# Mutations in a minibinder against ribosomal protein uL22

The target was the bacterial large ribosomal subunit protein uL22.

Target sequence: MEAKAQARYSKIPPRKARAVLELIRGRGVEESLRTLQGTHTRGARTITKLLNSAVANALAGEGTVKVQSGELFVKAAWANEGPALKRFMPRAMGRATRIRKRTSHITIVVGLPEGAKGAKSAKREK

Starting binder sequence: GEEDEDYEDAIDIAEIAIVILRQEPDGKKKLEKSAERLYRILKRNGFSDYQVEDAVEYFEEELQ

Predicted starting complex, target first:
């Protein structure tokens, strides 16, 4: 059982998105949401919204299995590079430097461990 | 240059890692392991040595 959500053209650099996703990959969904809620970075807000969408998709799932968000974990998560926005950043003495504002296409997959239905033994951490 | 100049990205990752460790019971034994994990994640994802050292140092200082 798994559900996913995607956010395209997110204004977060791919390396930042990937690092955040690595920190939450394999963790419980409720734990991950508490973690991200405890930070105030734009990347955390974007990933929080996306994680909530994946959870909502799982809870609305067709299987009618009684799944609580506390049973879900981040099964997979990745970020692909999107197009870059080119901007000018002001520099000293009236100079300007070209900078890139990178974007990401982010996917989060949540699910249950195989064979689990509510009461399951915890898997060893990876 | 045309490089990405977001030095604070690595610090933001460290802040998320701090919140994770604070949610775990008895974090003192886990500090070294968590710092090593943060280091590896940042290196794997292309942060420079300077950014990684800065972020890991910030992580360790904030957790005491």
């Amino acid at each position: 059982m798994e559900a996913k959500a995607q956010a395209r053209y997110s204004k977060i650099p791919p390396r930042k998105a990937r690092a955040v996703l690595e920190l939450i990959r394999g963790r419980g969904v409720e734990e991950s949401l508490r973690t991200l809620q405890g930070t105030h970075t734009r990347g955390a807000r974007t990933i929080t919204k996306l994680l909530n969408s994946a959870v909502a998709n799982a809870l609305a799932g067709e299987g009618t299995v009684k799944v609580q968000s506390g049973e879900l974990f981040v099964k997979a998560a990745w970020a692909n590079e999107g197009p870059a926005l080119k901007r000018f950043m002001p520099r000293a003495m009236g100079r300007a430097t070209r900078i890139r504002k990178r974007t990401s296409h982010i996917t989060i997959v949540v699910g249950l461990p195989e064979g689990a239905k509510g009461a399951k033994s915890a898997k060893r951490e990876k | 240059g045309e490089e990405d100049e977001d030095y604070e990205d690595a610090i933001d990752i460290a802040e998320i890692a701090i919140v994770i460790l604070r949610q775990e019971p008895d974090g003192k034994k886990k500090l070294e392991k968590s710092a090593e994990r943060l280091y590896r994640i940042l290196k794997r994802n292309g942060f420079s040595d300077y950014q990684v050292e800065d972020a890991v140092e910030y992580f360790e200082e904030e957790l005491q």

All structures and binding changes described here were computed predictions, not measurements.

## Isoleucine 11 to methionine, isoleucine 16 to leucine, glutamate 53 to arginine

The first design mutated binder Ile16, which lay against target Val20, Leu23 and Thr39, along with Ile11 and Glu53, which had no stable target contacts. It scored far above the starting binder and became the reference for comparison and further mutation. Leu16 kept the old contacts and also reached target Thr35 and Leu36, while Met11 and Arg53 stayed off the interface. Leucine may have fitted this largely nonpolar patch better, although its effect was not isolated.

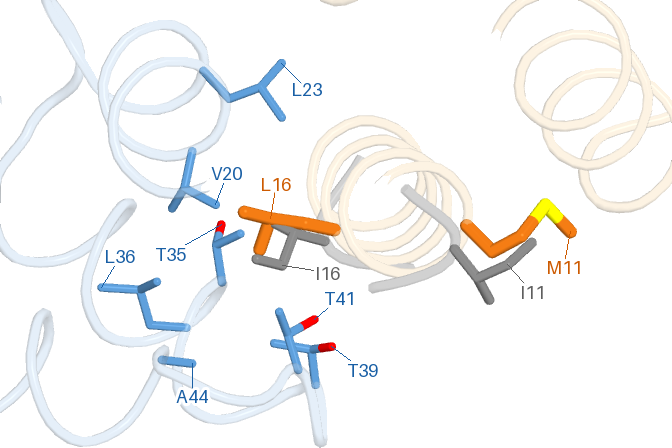
Isoleucine 16 to leucine and isoleucine 11 to methionine (old side chains gray, new orange), with target residues including Val20, Leu23, Thr35, Leu36 and Thr39 (blue). Each close-up shows one of several predicted models, with close polar atoms joined by dashes; the discussion ignores those that don't recur across predictions.

## Valine 56 to alanine

Val56, in the binder's third helix, made no lasting contact with the target. Alanine here was predicted to be very harmful. Ala56 was also off the interface, and binder Ile13 shifted from target Lys16 to Val20. The contacts offered little explanation, though a smaller side chain might have loosened the binder's fold.

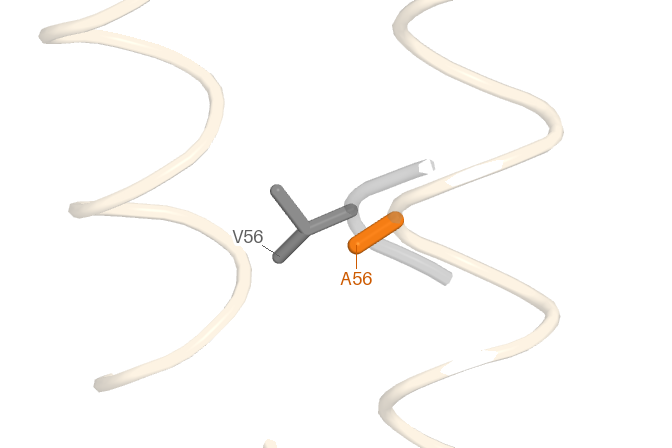
Valine 56 to alanine, with no target residue near enough to draw.

## Isoleucine 13 to valine

Binder Ile13, in the first helix, rested against target Lys16 and Ala19. The valine design was expected to be a much weaker binder. Val13 reached only Ala19, and binder Gln23 lost its packing against target Arg34. Valine, one carbon smaller, probably filled the site less well.

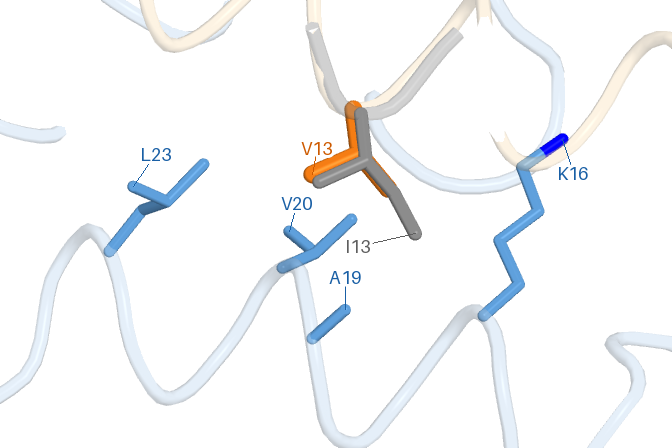
Isoleucine 13 to valine, with target Lys16, Ala19, Val20 and Leu23.

## Phenylalanine 47 to tyrosine

Phe47, in a binder loop, leaned on target Arg15. The predicted effect of tyrosine was positive, and this design became the reference. The ring stayed against Arg15, and Tyr47 formed a hydrogen bond to the backbone of target Lys16, a plausible benefit of the added hydroxyl. Elsewhere, binder Glu5 gained a salt bridge to target Lys101.

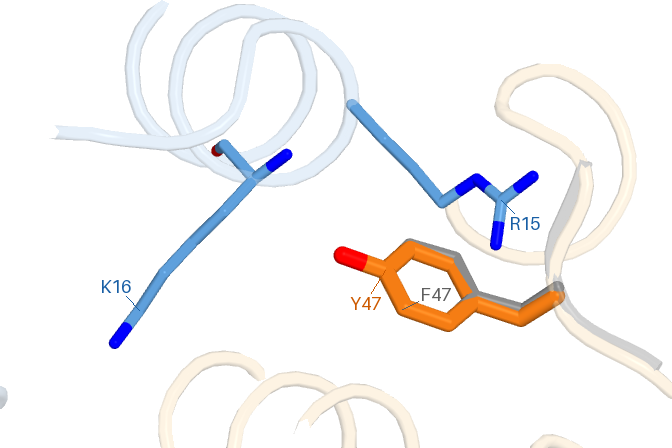
Phenylalanine 47 to tyrosine, with target Arg15 and Lys16.

## Aspartate 6 to glutamate, isoleucine 20 to arginine

In the binder's first helix, Asp6 formed a salt bridge with target Arg15, and Ile20 touched target Leu23, Arg27 and Thr35. The double mutant scored far below the reference. Glu6 kept the bridge. Arg20 contacted Leu23 and hydrogen-bonded to its backbone, but also lay against the similarly charged Arg27. This design alone could not show which mutation was responsible.

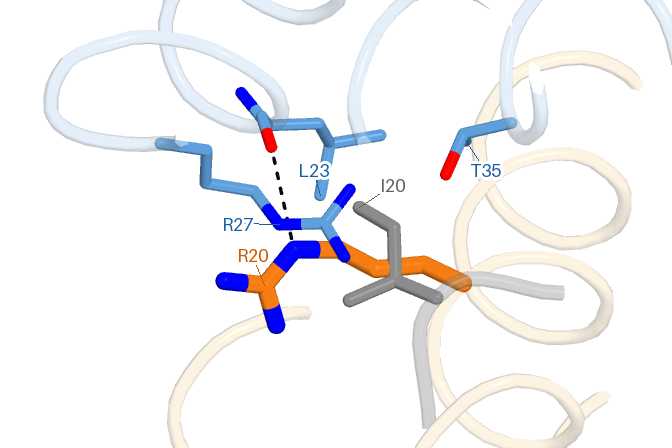
Isoleucine 20 to arginine, with target Leu23, Arg27 and Thr35.

## Isoleucine 13 to alanine, tyrosine 47 to leucine

Binder Ile13 contacted target Lys16 and Ala19, while Tyr47 engaged target Arg15 and the Lys16 backbone. Mutating both gave a much poorer predicted binder. It could not be placed reliably on the target, so its contacts were unknown. Reduced bulk at position 13, loss of the aromatic ring, or both may have been to blame.

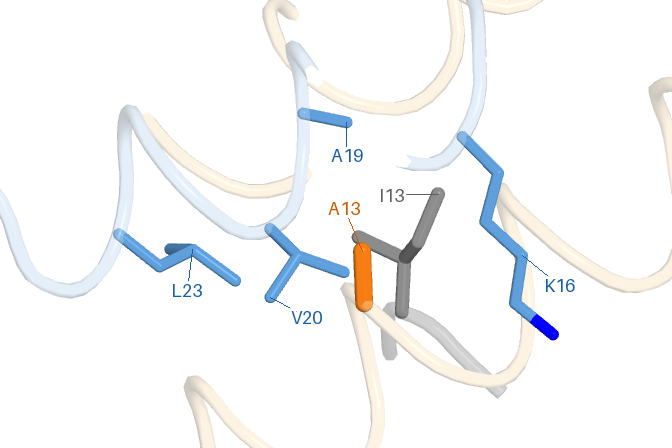
Isoleucine 13 to alanine, overlaid on the reference pose, with target Lys16, Ala19, Val20 and Leu23.

## Aspartate 6 to glutamate

Binder Asp6, the partner of target Arg15, was next mutated alone. The predicted effect was strongly negative. Glu6 still formed the salt bridge, so the contacts did not explain the drop. This mutation could, however, have accounted for the earlier result with Arg20.

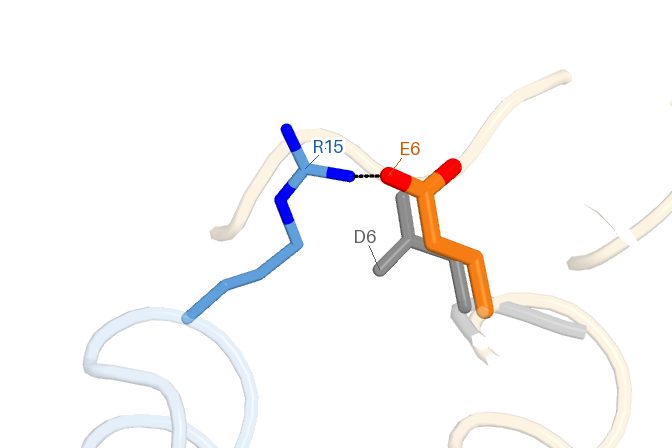
Aspartate 6 to glutamate, with target Arg15.

## Glutamate 8 to leucine, aspartate 9 to tyrosine, arginine 44 to lysine

These binder residues all formed salt bridges: Glu8 with target Arg42, Asp9 with target Lys16 and Arg42, and Arg44 with target Glu22. The design scored far below the reference, and its bound position was uncertain. Removing acidic groups that faced a basic surface was a likely cause, though lysine's shorter reach could also have mattered.

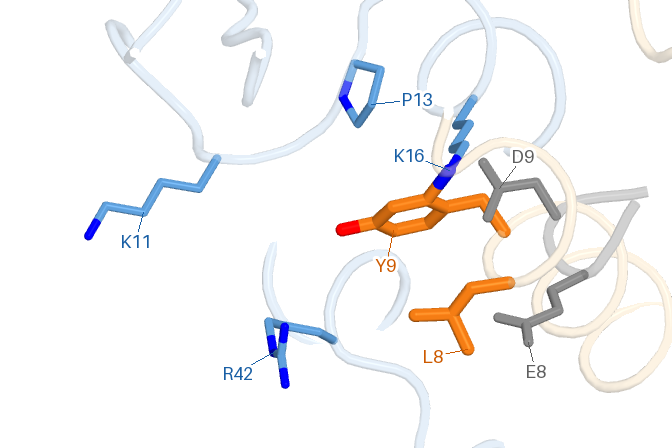
Aspartate 9 to tyrosine and glutamate 8 to leucine, with target Lys11, Pro13, Lys16 and Arg42.

## Isoleucine 13 to aspartate, leucine 16 to isoleucine, arginine 44 to aspartate

Binder Ile13 and Leu16 covered the target patch around Ala19, Val20 and Leu23, and Arg44 paired with target Glu22. Together the mutations were predicted to be very harmful, and no dependable complex emerged. Each was suspect: Asp13 put charge at a nonpolar site, Ile16 undid an earlier mutation, and Asp44 set an acid opposite Glu22.

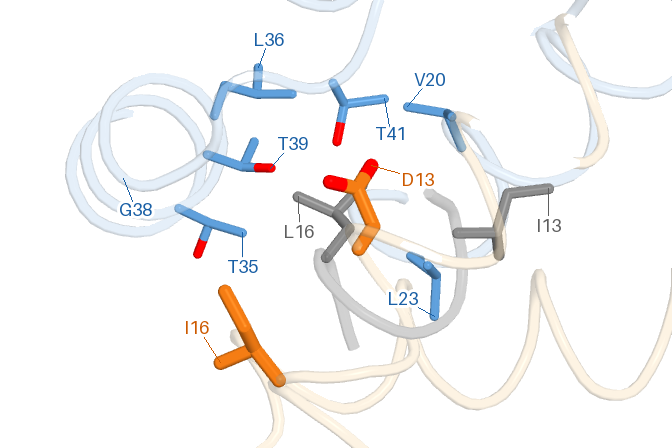
Leucine 16 to isoleucine and isoleucine 13 to aspartate, overlaid on the reference pose, with target Val20, Leu23, Thr35, Leu36 and Thr39.

## Isoleucine 13 to valine, with Tyr47 present

Binder Ile13, still against target Lys16 and Ala19, was shortened again in the updated reference. The design was expected to be a weaker binder, by a smaller margin than before. Val13 again touched only Ala19, supporting the idea that the site suited isoleucine's extra bulk.

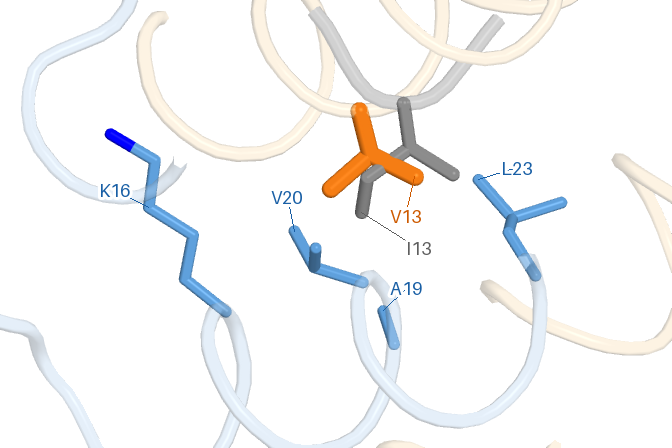
Isoleucine 13 to valine, with target Lys16, Ala19, Val20 and Leu23.

## Lysine 28 to arginine, arginine 37 to glutamate

In the binder's second helix, Lys28 had no persistent target partner, whereas Arg37 touched target Leu23 and hydrogen-bonded to the Glu22 backbone. The predicted effect of the pair was negative. Neither new residue held a target contact. Losing the Arg37 interactions with nothing to replace them may have been the cost.

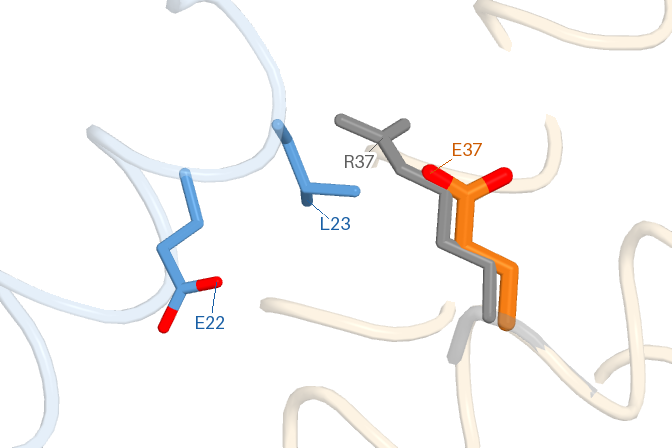
Arginine 37 to glutamate, with target Glu22 and Leu23.

## Aspartate 6 to glutamate, alanine 17 to valine

Binder Asp6 paired with target Arg15, and Ala17 sat against target Leu23. This design was a far poorer predicted binder and lacked a reliable placement. Valine might have crowded Leu23, but Glu6 alone had already caused a large drop, so Val17 could not be judged.

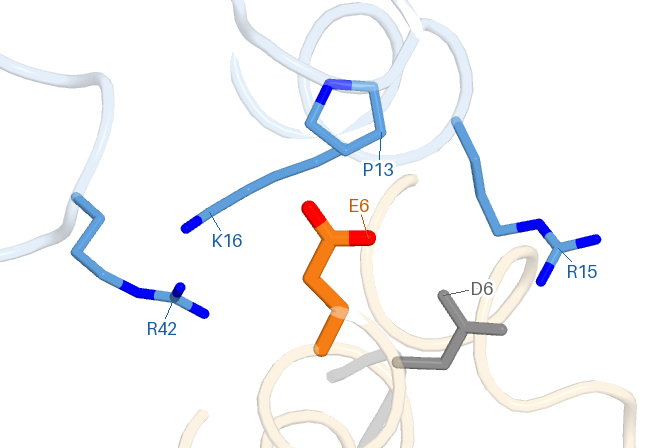
Aspartate 6 to glutamate, overlaid on the reference pose, with target Pro13, Arg15, Lys16 and Arg42.

## Isoleucine 13 to valine, arginine 37 to glutamate

Binder Ile13 met target Lys16 and Ala19, and Arg37 met target Glu22 and Leu23. The combination scored far below the reference, with no trustworthy binding geometry. Uncompensated losses along the same target helix may have added up.

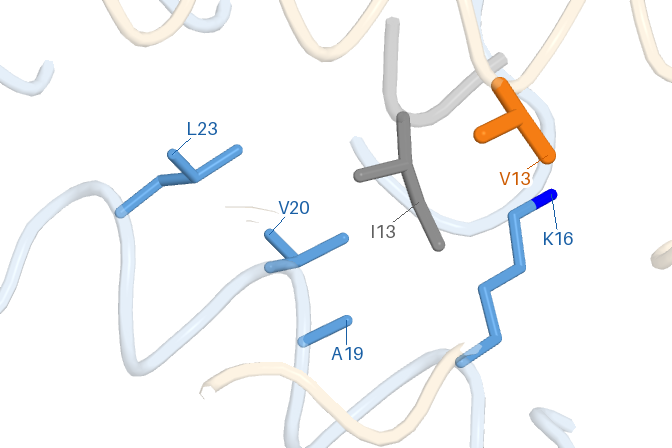
Isoleucine 13 to valine, overlaid on the reference pose, with target Lys16, Ala19, Val20 and Leu23.

## Glutamate 5 to alanine, isoleucine 13 to valine

Binder Glu5 bridged to target Lys101, while Ile13 lay on target Lys16 and Ala19. Replacing both was predicted to be very harmful. Ala5 lost hold of the target, and Val13 kept only Ala19. The drop exceeded that for Val13 alone in this reference, suggesting that the Glu5 salt bridge contributed.

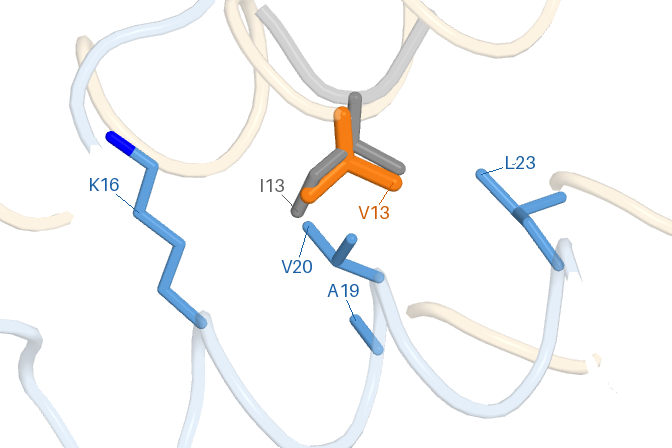
Isoleucine 13 to valine, with target Lys16, Ala19, Val20 and Leu23.

## Asparagine 45 to isoleucine

Asn45, in the binder's second helix, touched target Arg18 and Ala19, hydrogen-bonded to Glu22, and made a backbone hydrogen bond with Arg15. With isoleucine, the design was expected to be a much weaker binder, and its position on the target was unresolved. A branched, nonpolar side chain probably could not stand in for the amide at this polar site.

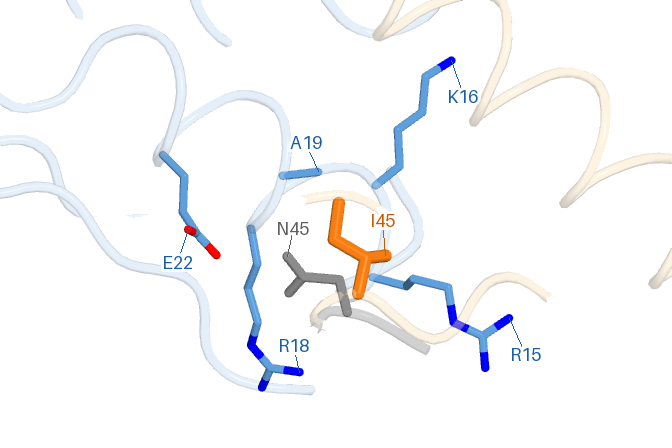
Asparagine 45 to isoleucine, overlaid on the reference pose, with target Arg15, Arg18, Ala19 and Glu22.

## Isoleucine 13 to valine, glutamine 23 to serine, glutamate 24 to valine

Binder Ile13 contacted target Lys16 and Ala19, Gln23 hydrogen-bonded to target Thr35 and the Arg34 backbone, and Glu24 paired with target Arg27. The design scored below the reference. Val13 retained Ala19, Ser23 only grazed target Arg27 and Glu31, and Val24 had no stable partner. The outcome resembled that of Val13 alone, so the lost polar contacts may have mattered little.

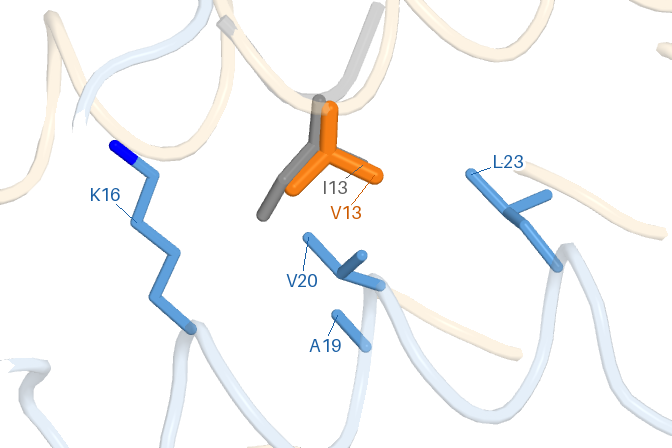
Isoleucine 13 to valine, with target Lys16, Ala19, Val20 and Leu23.

## Aspartate 9 to asparagine, isoleucine 20 to glutamine

Binder Asp9 bridged to target Lys16 and Arg42, and Ile20 lay against target Leu23, Arg27 and Thr35. The mutations were predicted to be harmless, scoring about level with the reference, and were not carried forward. Asn9 hydrogen-bonded to Lys16, while Gln20 touched Arg27 and bonded to the Leu23 backbone. These bonds may have offset the loss of the salt bridges and of binder Tyr47's hydrogen bond.

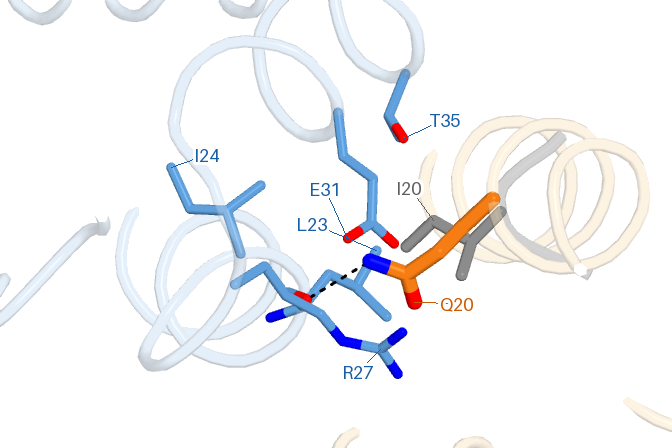
Isoleucine 20 to glutamine, with target Leu23, Arg27, Glu31 and Thr35.

## Isoleucine 20 to arginine, arginine 37 to glutamate

Binder Ile20 contacted target Leu23, Arg27 and Thr35, and Arg37 engaged target Glu22 and Leu23. The pair was predicted to be helpful and was adopted into the reference. Arg20 preserved isoleucine's contacts and added a hydrogen bond to the Leu23 backbone, despite the nearby positive charge of Arg27. Glu37 only brushed Arg27, and binder Ile13 no longer lay against target Lys16.

Both mutations had appeared separately in poorer predicted binders, but neither was tested alone. Arg20 may have replaced Arg37's hold on the target backbone, while Glu37 eased the local crowding of positive charge.

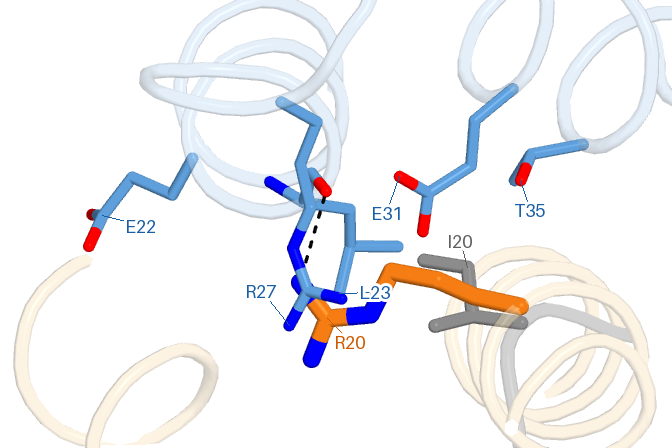
Isoleucine 20 to arginine, with target Glu22, Leu23, Arg27, Glu31 and Thr35.

## The final design and the target's preferences

That design was the best overall and was expected to be a far stronger binder than the starting sequence. It carried Met11, Leu16, Arg20, Glu37, Tyr47 and Arg53.

Final binder sequence: GEEDEDYEDAMDIAELAIVRLRQEPDGKKKLEKSAEELYRILKRNGYSDYQVRDAVEYFEEELQ

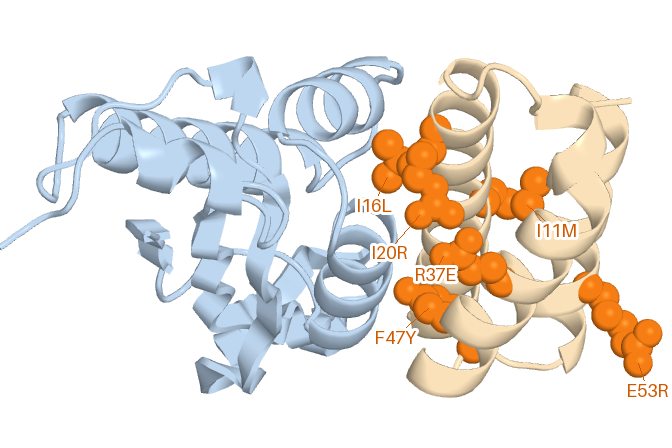
The final complex, with the target pale blue, the binder pale orange and side chains that differ from the start as orange spheres.

The predictions favored a nonpolar center on the binder, with isoleucine at position 13 against target Ala19 and leucine at 16 against target Val20, Leu23, Thr35 and Leu36. Beside it, the acidic binder residues Glu5, Asp6, Asp9 and Asp12 faced the basic target residues Lys101, Arg15, Lys16 and Arg42. Binder Arg44 and Asn45 supplied polar partners for target Glu22, and tyrosine was preferred to phenylalanine at 47, against target Arg15, although its hydrogen bond did not persist in the final complex. Position 20 accepted long polar side chains that reached the target Leu23 backbone, with arginine favored alongside Glu37.

The predictions argued against shrinking binder Ile13 or Val56, lengthening Asp6 to glutamate, and replacing Asn45 with isoleucine. Less certainly, they also disfavored removing the acids at positions 8 and 9 together, or giving up the Arg37 contacts without a substitute.